The target was the transcription regulator AsnC/Lrp ligand binding domain-containing protein.

Target sequence: MVLQRRRRTLIKVYVLVVAEPGSDKKVAQALREMPEVTNVHEVMGPYDVVVEFQVETMQEVPPILTERIRTVDGIESTTSLVTLPD

Starting nanobody, numbered sequentially along the chain: QLQLVESGGGLVQPGGSLRLSCEASGFTYRRSATAWYRQAPGKQRELVAMIISGGNAFYADSVKGRFTISRDNAKNTVYLQMNSLRPEDTAIYYCAKHTLISHYSEKTYWGKGTPVTVSS

Computed backbone of the complex, before any changes:
Amino acid sequence: MVLQRRRRTLIKVYVLVVAEPGSDKKVAQALREMPEVTNVHEVMGPYDVVVEFQVETMQEVPPILTERIRTVDGIESTTSLVTLPD
Amino acid sequence: QLQLVESGGGLVQPGGSLRLSCEASGFTYRRSATAWYRQAPGKQRELVAMIISGGNAFYADSVKGRFTISRDNAKNTVYLQMNSLRPEDTAIYYCAKHTLISHYSEKTYWGKGTPVTVSS
């Protein structure tokens, strides 16, 4: 019998978010409701919100950005993505 | 030309400390994050710590409480203070700068890496 199981290794991903003026709390709350998201940090400075999520592969990241995060009302820009390079 | 130069790696005994430096030159972006990654032989490169341009810092669970990332804007340098080092911290450490070029355009710049060996 050949047992070939991939070990579950989760990659932590950060997305840096710029919210429209006055929208940072609304954006943070919406992001916290997403099941893929493990933490949401409201921050001071040029960025407003930092989102953490975990994935098994980096190929999972673009759909989360385009189909989940970008659908949140009040986001001005995203997408400083801190990733594991090859 | 945009450059990131790491320094401060070396050989250290378990329980010891090292401070890594990442000097950046030629960068003018206001929205960026500087991160330290590490890669052990045969493993994928992993995020260790990140400091964003507003000053907030974030850490991998495996290093939280032992490592501290900090920034000296006058020297254009980001530091990683590594305390209570363990053999599993042995890796090549890379500095990376994640930048927001425009509204939806981003780029990551990499240093060449500085090796760290934790061994008795």

All structures and effects on binding described here were computed, not measured, and may be mistaken.

The first mutant, Ala33→Phe + Ser53→Gln, was predicted to destabilize the complex relative to the starting nanobody. The substitutions enlarged one side chain in CDR1 and another in CDR2. Neither design could be placed reliably on the target, so no contacts explained the difference, and the start remained the running best.

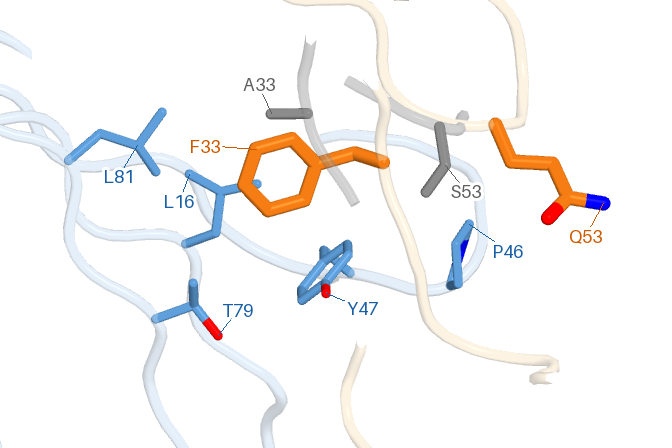
Ala33→Phe + Ser53→Gln, with the old side chains in gray, the new ones in orange, and target residues Leu16, Pro46, Tyr47, Thr79 and Leu81 in blue. Only one of the repeated predictions is pictured each time, with dashes for its possible hydrogen bonds; the text goes by what most predictions agree on, which may be fewer bonds.

Ser53→Asn + His103→Lys was predicted to stabilize the complex and became the running best. The nanobody now took up a well-defined position, with Asn53 of CDR2 resting against target Pro46. In CDR3, Lys103 lay against target Glu76 and formed a main-chain hydrogen bond with the backbone of target Thr78. A flexible, positively charged lysine may have suited its acidic neighbor better than histidine did, although no salt bridge was seen and the gain could not be assigned to either substitution alone.

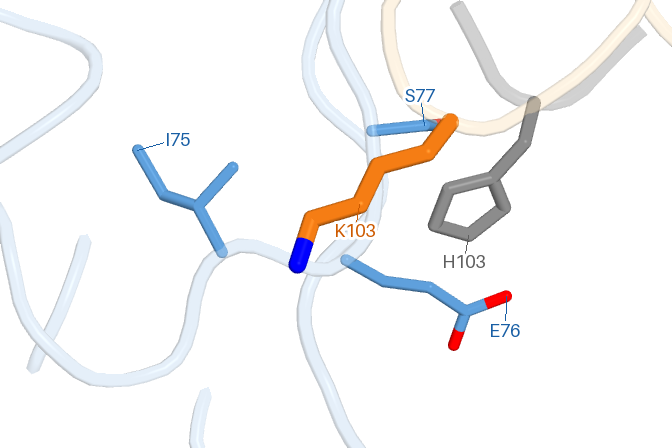
His103→Lys beside target Ile75, Glu76 and Ser77.

Met50→Lys, in CDR2, was predicted to destabilize the complex severely. The methionine had nestled among target Tyr14, Leu16 and Leu81, and with lysine the model no longer found a dependable binding arrangement. Both side chains are long and flexible, so the likely problem was burying a charge in a hydrophobic patch.

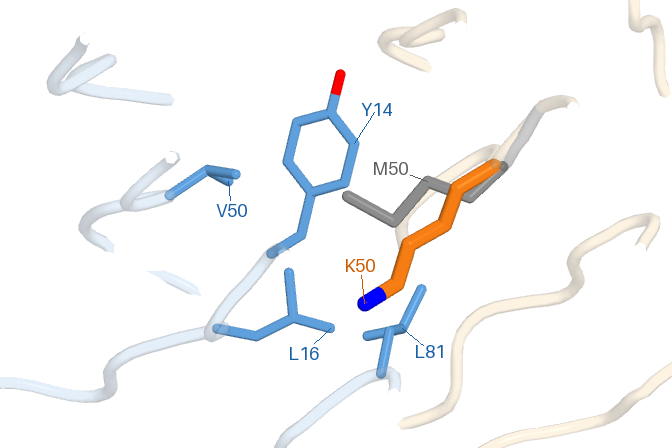
Met50→Lys laid onto the earlier design's pose, among target Tyr14, Leu16, Val50 and Leu81.

A large destabilization was predicted for Tyr104→Leu in CDR3. The tyrosine had lain across target Arg70, Ser77 and Thr78, whereas the mutant's placement was uncertain. A branched, wholly nonpolar side chain may have been a poor match for these polar residues, which did not mean that the tyrosine itself was required.

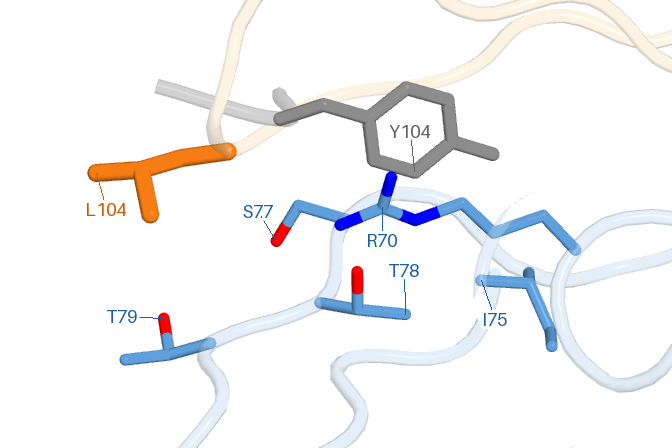
Tyr104→Leu with target Arg70, Ile75, Ser77, Thr78 and Thr79.

Phe58→Gln + Glu106→Asn was predicted to destabilize the complex greatly. Phe58 in CDR2 had pressed against target Tyr14, His41 and Val50, while Glu106 in CDR3 had contacted target Thr79 and Ser80 and hydrogen-bonded to the latter's backbone. The mutant gave no trustworthy interface. Glutamine probably could not replace the flat aromatic surface, and asparagine may have been too short for the hydrogen bond, but the two effects were not separated.

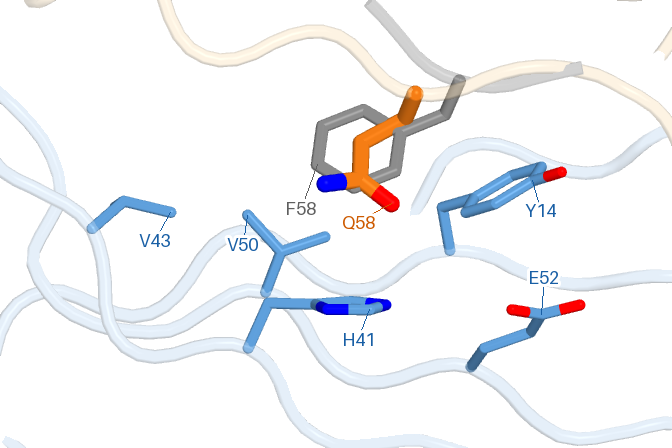
Phe58→Gln with target Tyr14, His41, Val43, Val50 and Glu52.

With Tyr59→Gln in CDR2, the complex was predicted to be much less stable, and the nanobody lost its defined position. Tyr59 had hydrogen-bonded to target Tyr14 through its backbone. Glutamine has the same backbone atoms, so this contact did not explain the result.

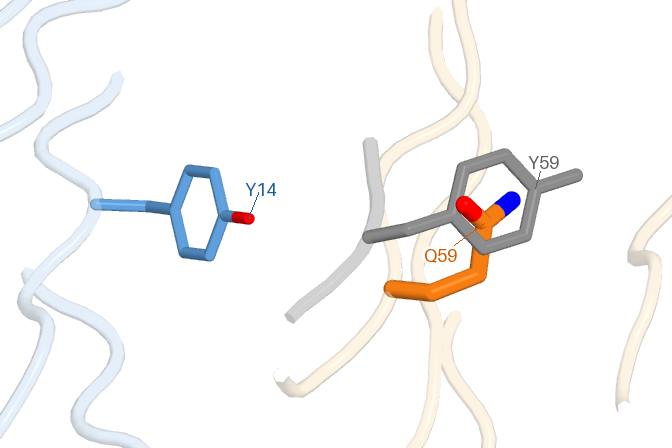
Tyr59→Gln next to target Tyr14.

Tyr59→His + Thr99→Ser was predicted to destabilize the complex sharply. Histidine could in principle have kept the backbone hydrogen bond to target Tyr14, and Thr99 in CDR3 had made no consistent contact with the target, yet the mutant could not be positioned with confidence. An indirect effect on loop shape was possible, but the contacts offered no clear cause.

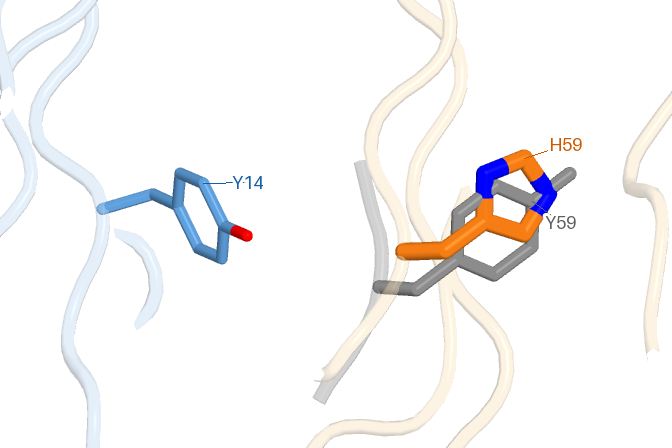
Tyr59→His next to target Tyr14.

For Lys103→Pro + Glu106→Gln, both in CDR3, the prediction was a strongly destabilized complex. The original residues had met the target strand running from Glu76 to Ser80, each with a hydrogen bond to its backbone, and no reliable arrangement remained after the change. Proline restricts the main chain and lacks an amide hydrogen, while glutamine is a weaker hydrogen-bond acceptor than glutamate. Either could have loosened the loop's modelled hold on the strand.

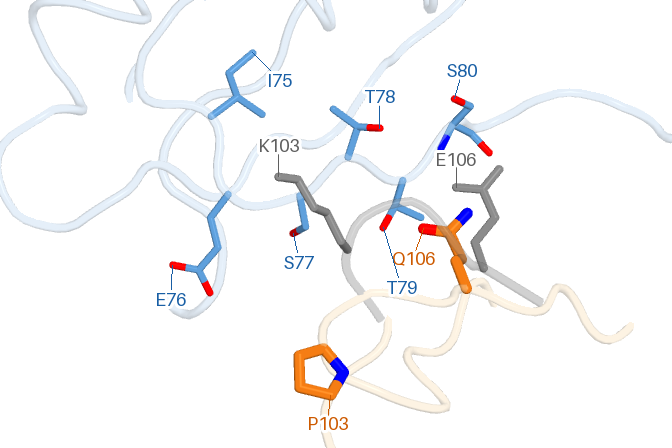
Lys103→Pro + Glu106→Gln laid onto the earlier design's pose, alongside target residues Ile75 through Ser80.

Arg30→Val + Lys103→Tyr was predicted to destabilize the complex by a wide margin, leaving the binding geometry unresolved. Arg30 in CDR1 had only grazed target Pro46, whereas Lys103 had engaged target Glu76 and Thr78. A bulky neutral ring may have fitted less well beside the glutamate, though the valine could also have contributed.

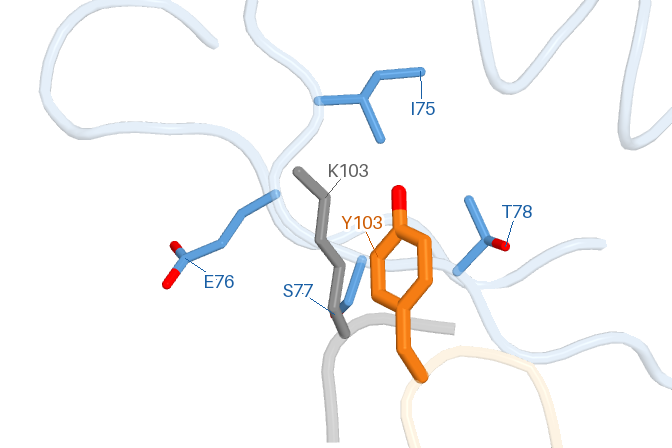
Lys103→Tyr with target Ile75, Glu76, Ser77 and Thr78.

Ala33→Ile + Lys103→Tyr brought a large predicted loss of stability, with no settled interface. Ala33 in CDR1 had made glancing contact with target Leu16 and Tyr47, where isoleucine may have lacked room. Both mutants containing Tyr103 had fared badly, but both that enlarged position 33 had also lost ground, so neither substitution could be singled out.

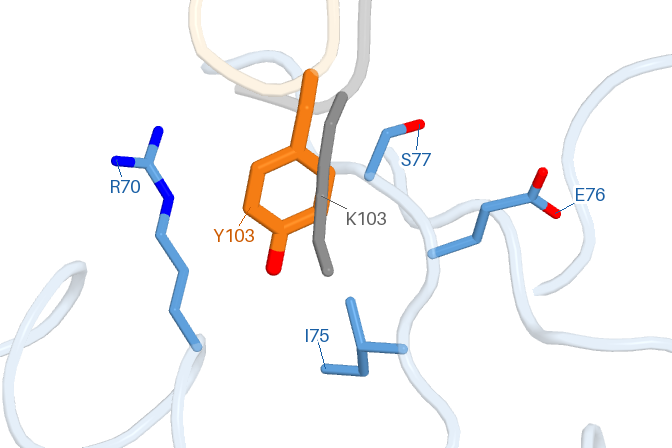
Lys103→Tyr with target Arg70, Ile75, Glu76 and Ser77.

Arg31→Lys, in CDR1, was predicted to destabilize the complex severely. The arginine had lain against target Val18, Pro46 and Tyr47, donating a hydrogen bond to the proline's backbone while its own backbone bonded to the tyrosine. Lysine kept the charge, but the nanobody no longer docked convincingly. This suggested that the reach and hydrogen-bonding geometry of the flat guanidinium group mattered more than charge alone.

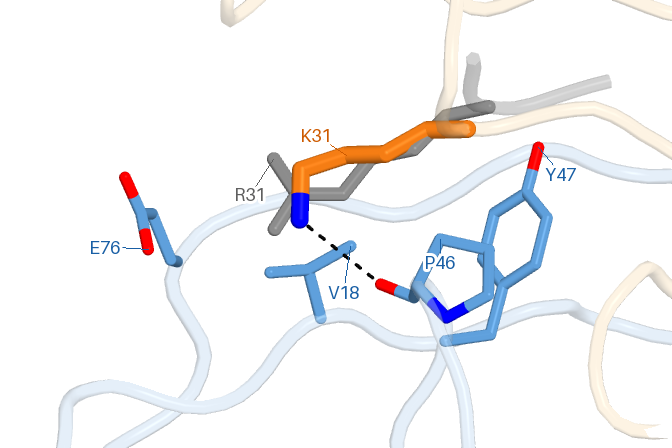
Arg31→Lys with target Val18, Pro46, Tyr47 and Glu76.

Arg30→Ser + Tyr104→Gly was predicted to stabilize the complex greatly, and both substitutions joined Asn53 and Lys103 in the running best. Ser30 brushed target Pro46 much as arginine had. Gly104 only skimmed target Ser77, giving up the tyrosine's packing against that residue, Arg70 and Thr78. Binder Ile52 also lost contact with target Tyr47, and binder Lys103 lost its backbone hydrogen bond with target Thr78.

These losses did not explain the gain. Glycine may have let CDR3 adopt a less strained shape than either tyrosine or leucine allowed, or removing the charge at position 30 may have helped. Neither substitution was tested alone.

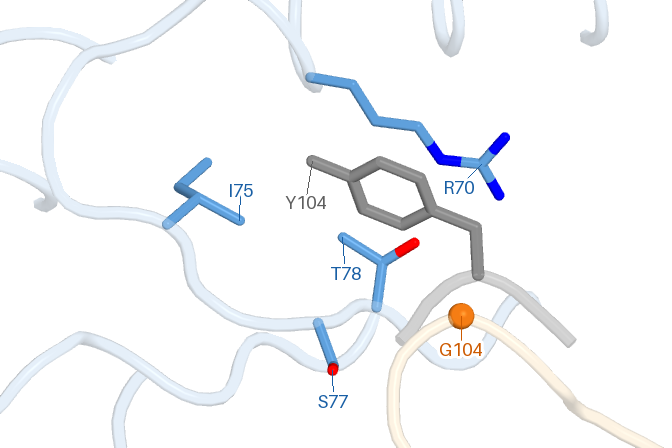
Tyr104→Gly with target Arg70, Ile75, Ser77 and Thr78.

Ser105→Phe was predicted to leave the stability of the complex essentially unchanged and was not carried forward. Neither side chain made lasting contact with the target from this CDR3 position, which probably explained why so large a change in size made so little difference.

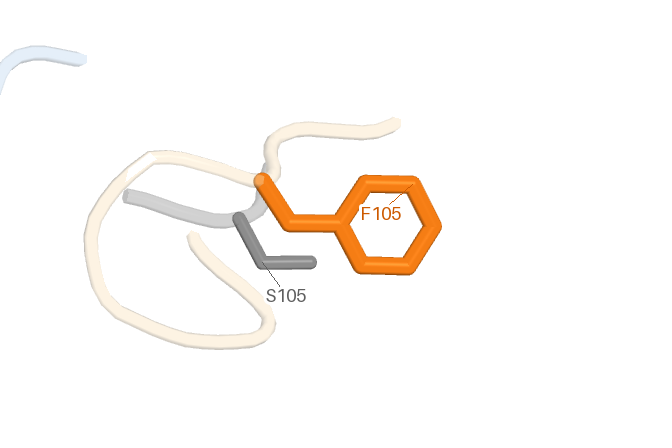
Ser105→Phe, with no target residue close enough to be drawn.

His98→Phe, in CDR3, was predicted to destabilize the complex strongly. The histidine had both leaned on target Leu81 and hydrogen-bonded to the backbone of target Ser80, and the mutant had no credible placement. Phenylalanine offers a ring but no polar side-chain atoms, so the missing hydrogen bond, perhaps with the added bulk, was the likely cause.

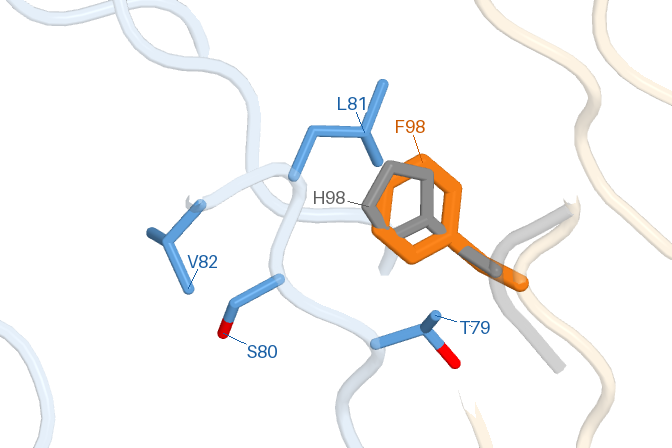
His98→Phe laid onto the earlier design's pose, with target Thr79, Ser80, Leu81 and Val82.

A much less stable complex was predicted for Arg31→Gly. The nanobody still docked, but the arginine's packing and hydrogen bonds around target Val18, Pro46 and Tyr47 dwindled to a faint touch on the proline. Contacts shifted elsewhere too. Binder Glu46 gained packing against target Leu84 and a hydrogen bond to its backbone, and binder Leu47 formed a backbone-to-backbone hydrogen bond with target Val82. Meanwhile binder Tyr37, Met50 and Ile52 parted from target Thr83, Leu81 and Leu16, respectively. The new framework contacts apparently could not make up for these losses, and together with the lysine result this pointed to Arg31 as an anchor.

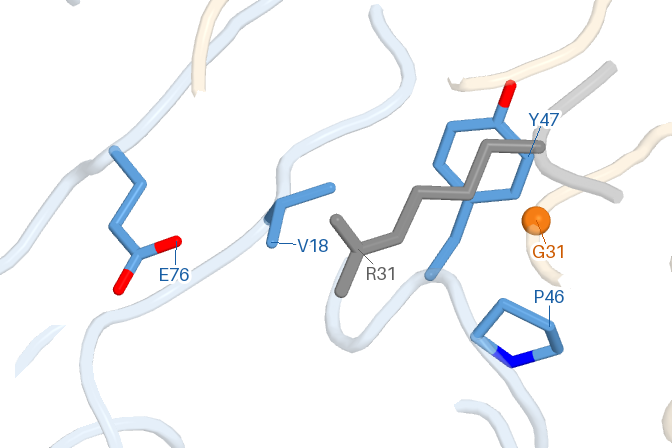
Arg31→Gly with target Val18, Pro46, Tyr47 and Glu76.

Tyr59→Asp was predicted to stabilize the complex and was kept in the running best. By this stage Tyr59 made only marginal contact with target Lys12 and Tyr14, and aspartate did the same. Nearby in CDR2, Ile52 moved from target Val43 to target Pro46 and Tyr47, while Asn53 left the proline. Binder Lys64 also ceased to sit close to target Lys12.

The negative charge may have eased repulsion between the two lysines, as glutamine and histidine would not be expected to do. Those substitutions had been tried on an earlier running best, however, so the comparison was imperfect.

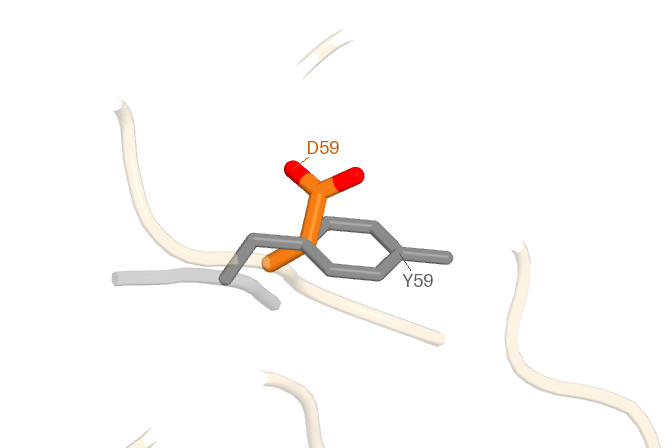
Tyr59→Asp, with no target residue near enough to appear.

The best design overall carried Arg30→Ser + Ser53→Asn + Tyr59→Asp + His103→Lys + Tyr104→Gly. It was predicted to form a far more stable complex than the start, and its interface was modelled with moderate confidence.

Final sequence: QLQLVESGGGLVQPGGSLRLSCEASGFTYSRSATAWYRQAPGKQRELVAMIINGGNAFDADSVKGRFTISRDNAKNTVYLQMNSLRPEDTAIYYCAKHTLISKGSEKTYWGKGTPVTVSS

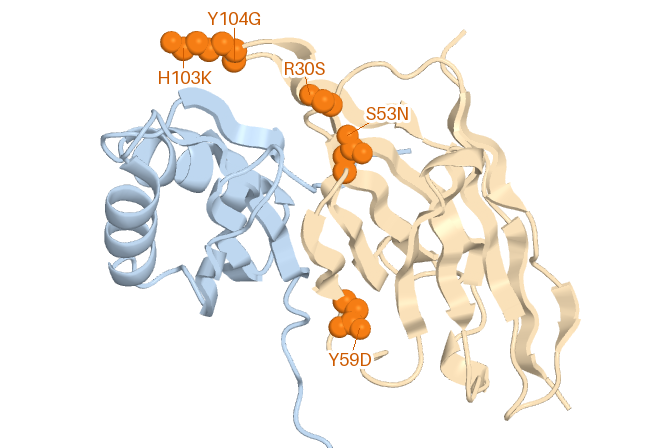
The whole final complex, with the target in pale blue, the binder in pale orange, and the side chains that differ from the start as orange spheres.

Taken together, the predictions favored a binder that covered the target's Tyr14, Leu16, Val50 and Leu81 with nonpolar side chains, here Met50, Ile52 and the aromatic Phe58 of CDR2, helped by framework Leu47. Around this patch they favored side chains able to hydrogen-bond to the target's backbone: arginine at binder position 31 for target Pro46, and histidine at 98 and glutamate at 106 for target Ser80. Single substitutions supported the first two, whereas Glu106 was changed only in paired mutants.

The final model also paired opposite charges, with binder Arg45, Asp61 and Glu106 forming salt bridges to target Asp86, Lys12 and Arg70, respectively. Framework Tyr37, Arg45 and Trp110 gathered around target Thr83, although no substitution tested these framework contacts. At the margins, the predictions favored aspartate at binder position 59 and, as pairs, Asn53 with Lys103 and the small Ser30 with Gly104, while position 105 tolerated a large ring without benefit.

They argued against lysine at binder position 50, lysine or glycine at 31, phenylalanine at 98, leucine at 104 and glutamine at 59. With less certainty, because the substitutions came in pairs, they also disfavored bulk at 33, a polar replacement for Phe58, proline or tyrosine at 103, and a neutral amide at 106.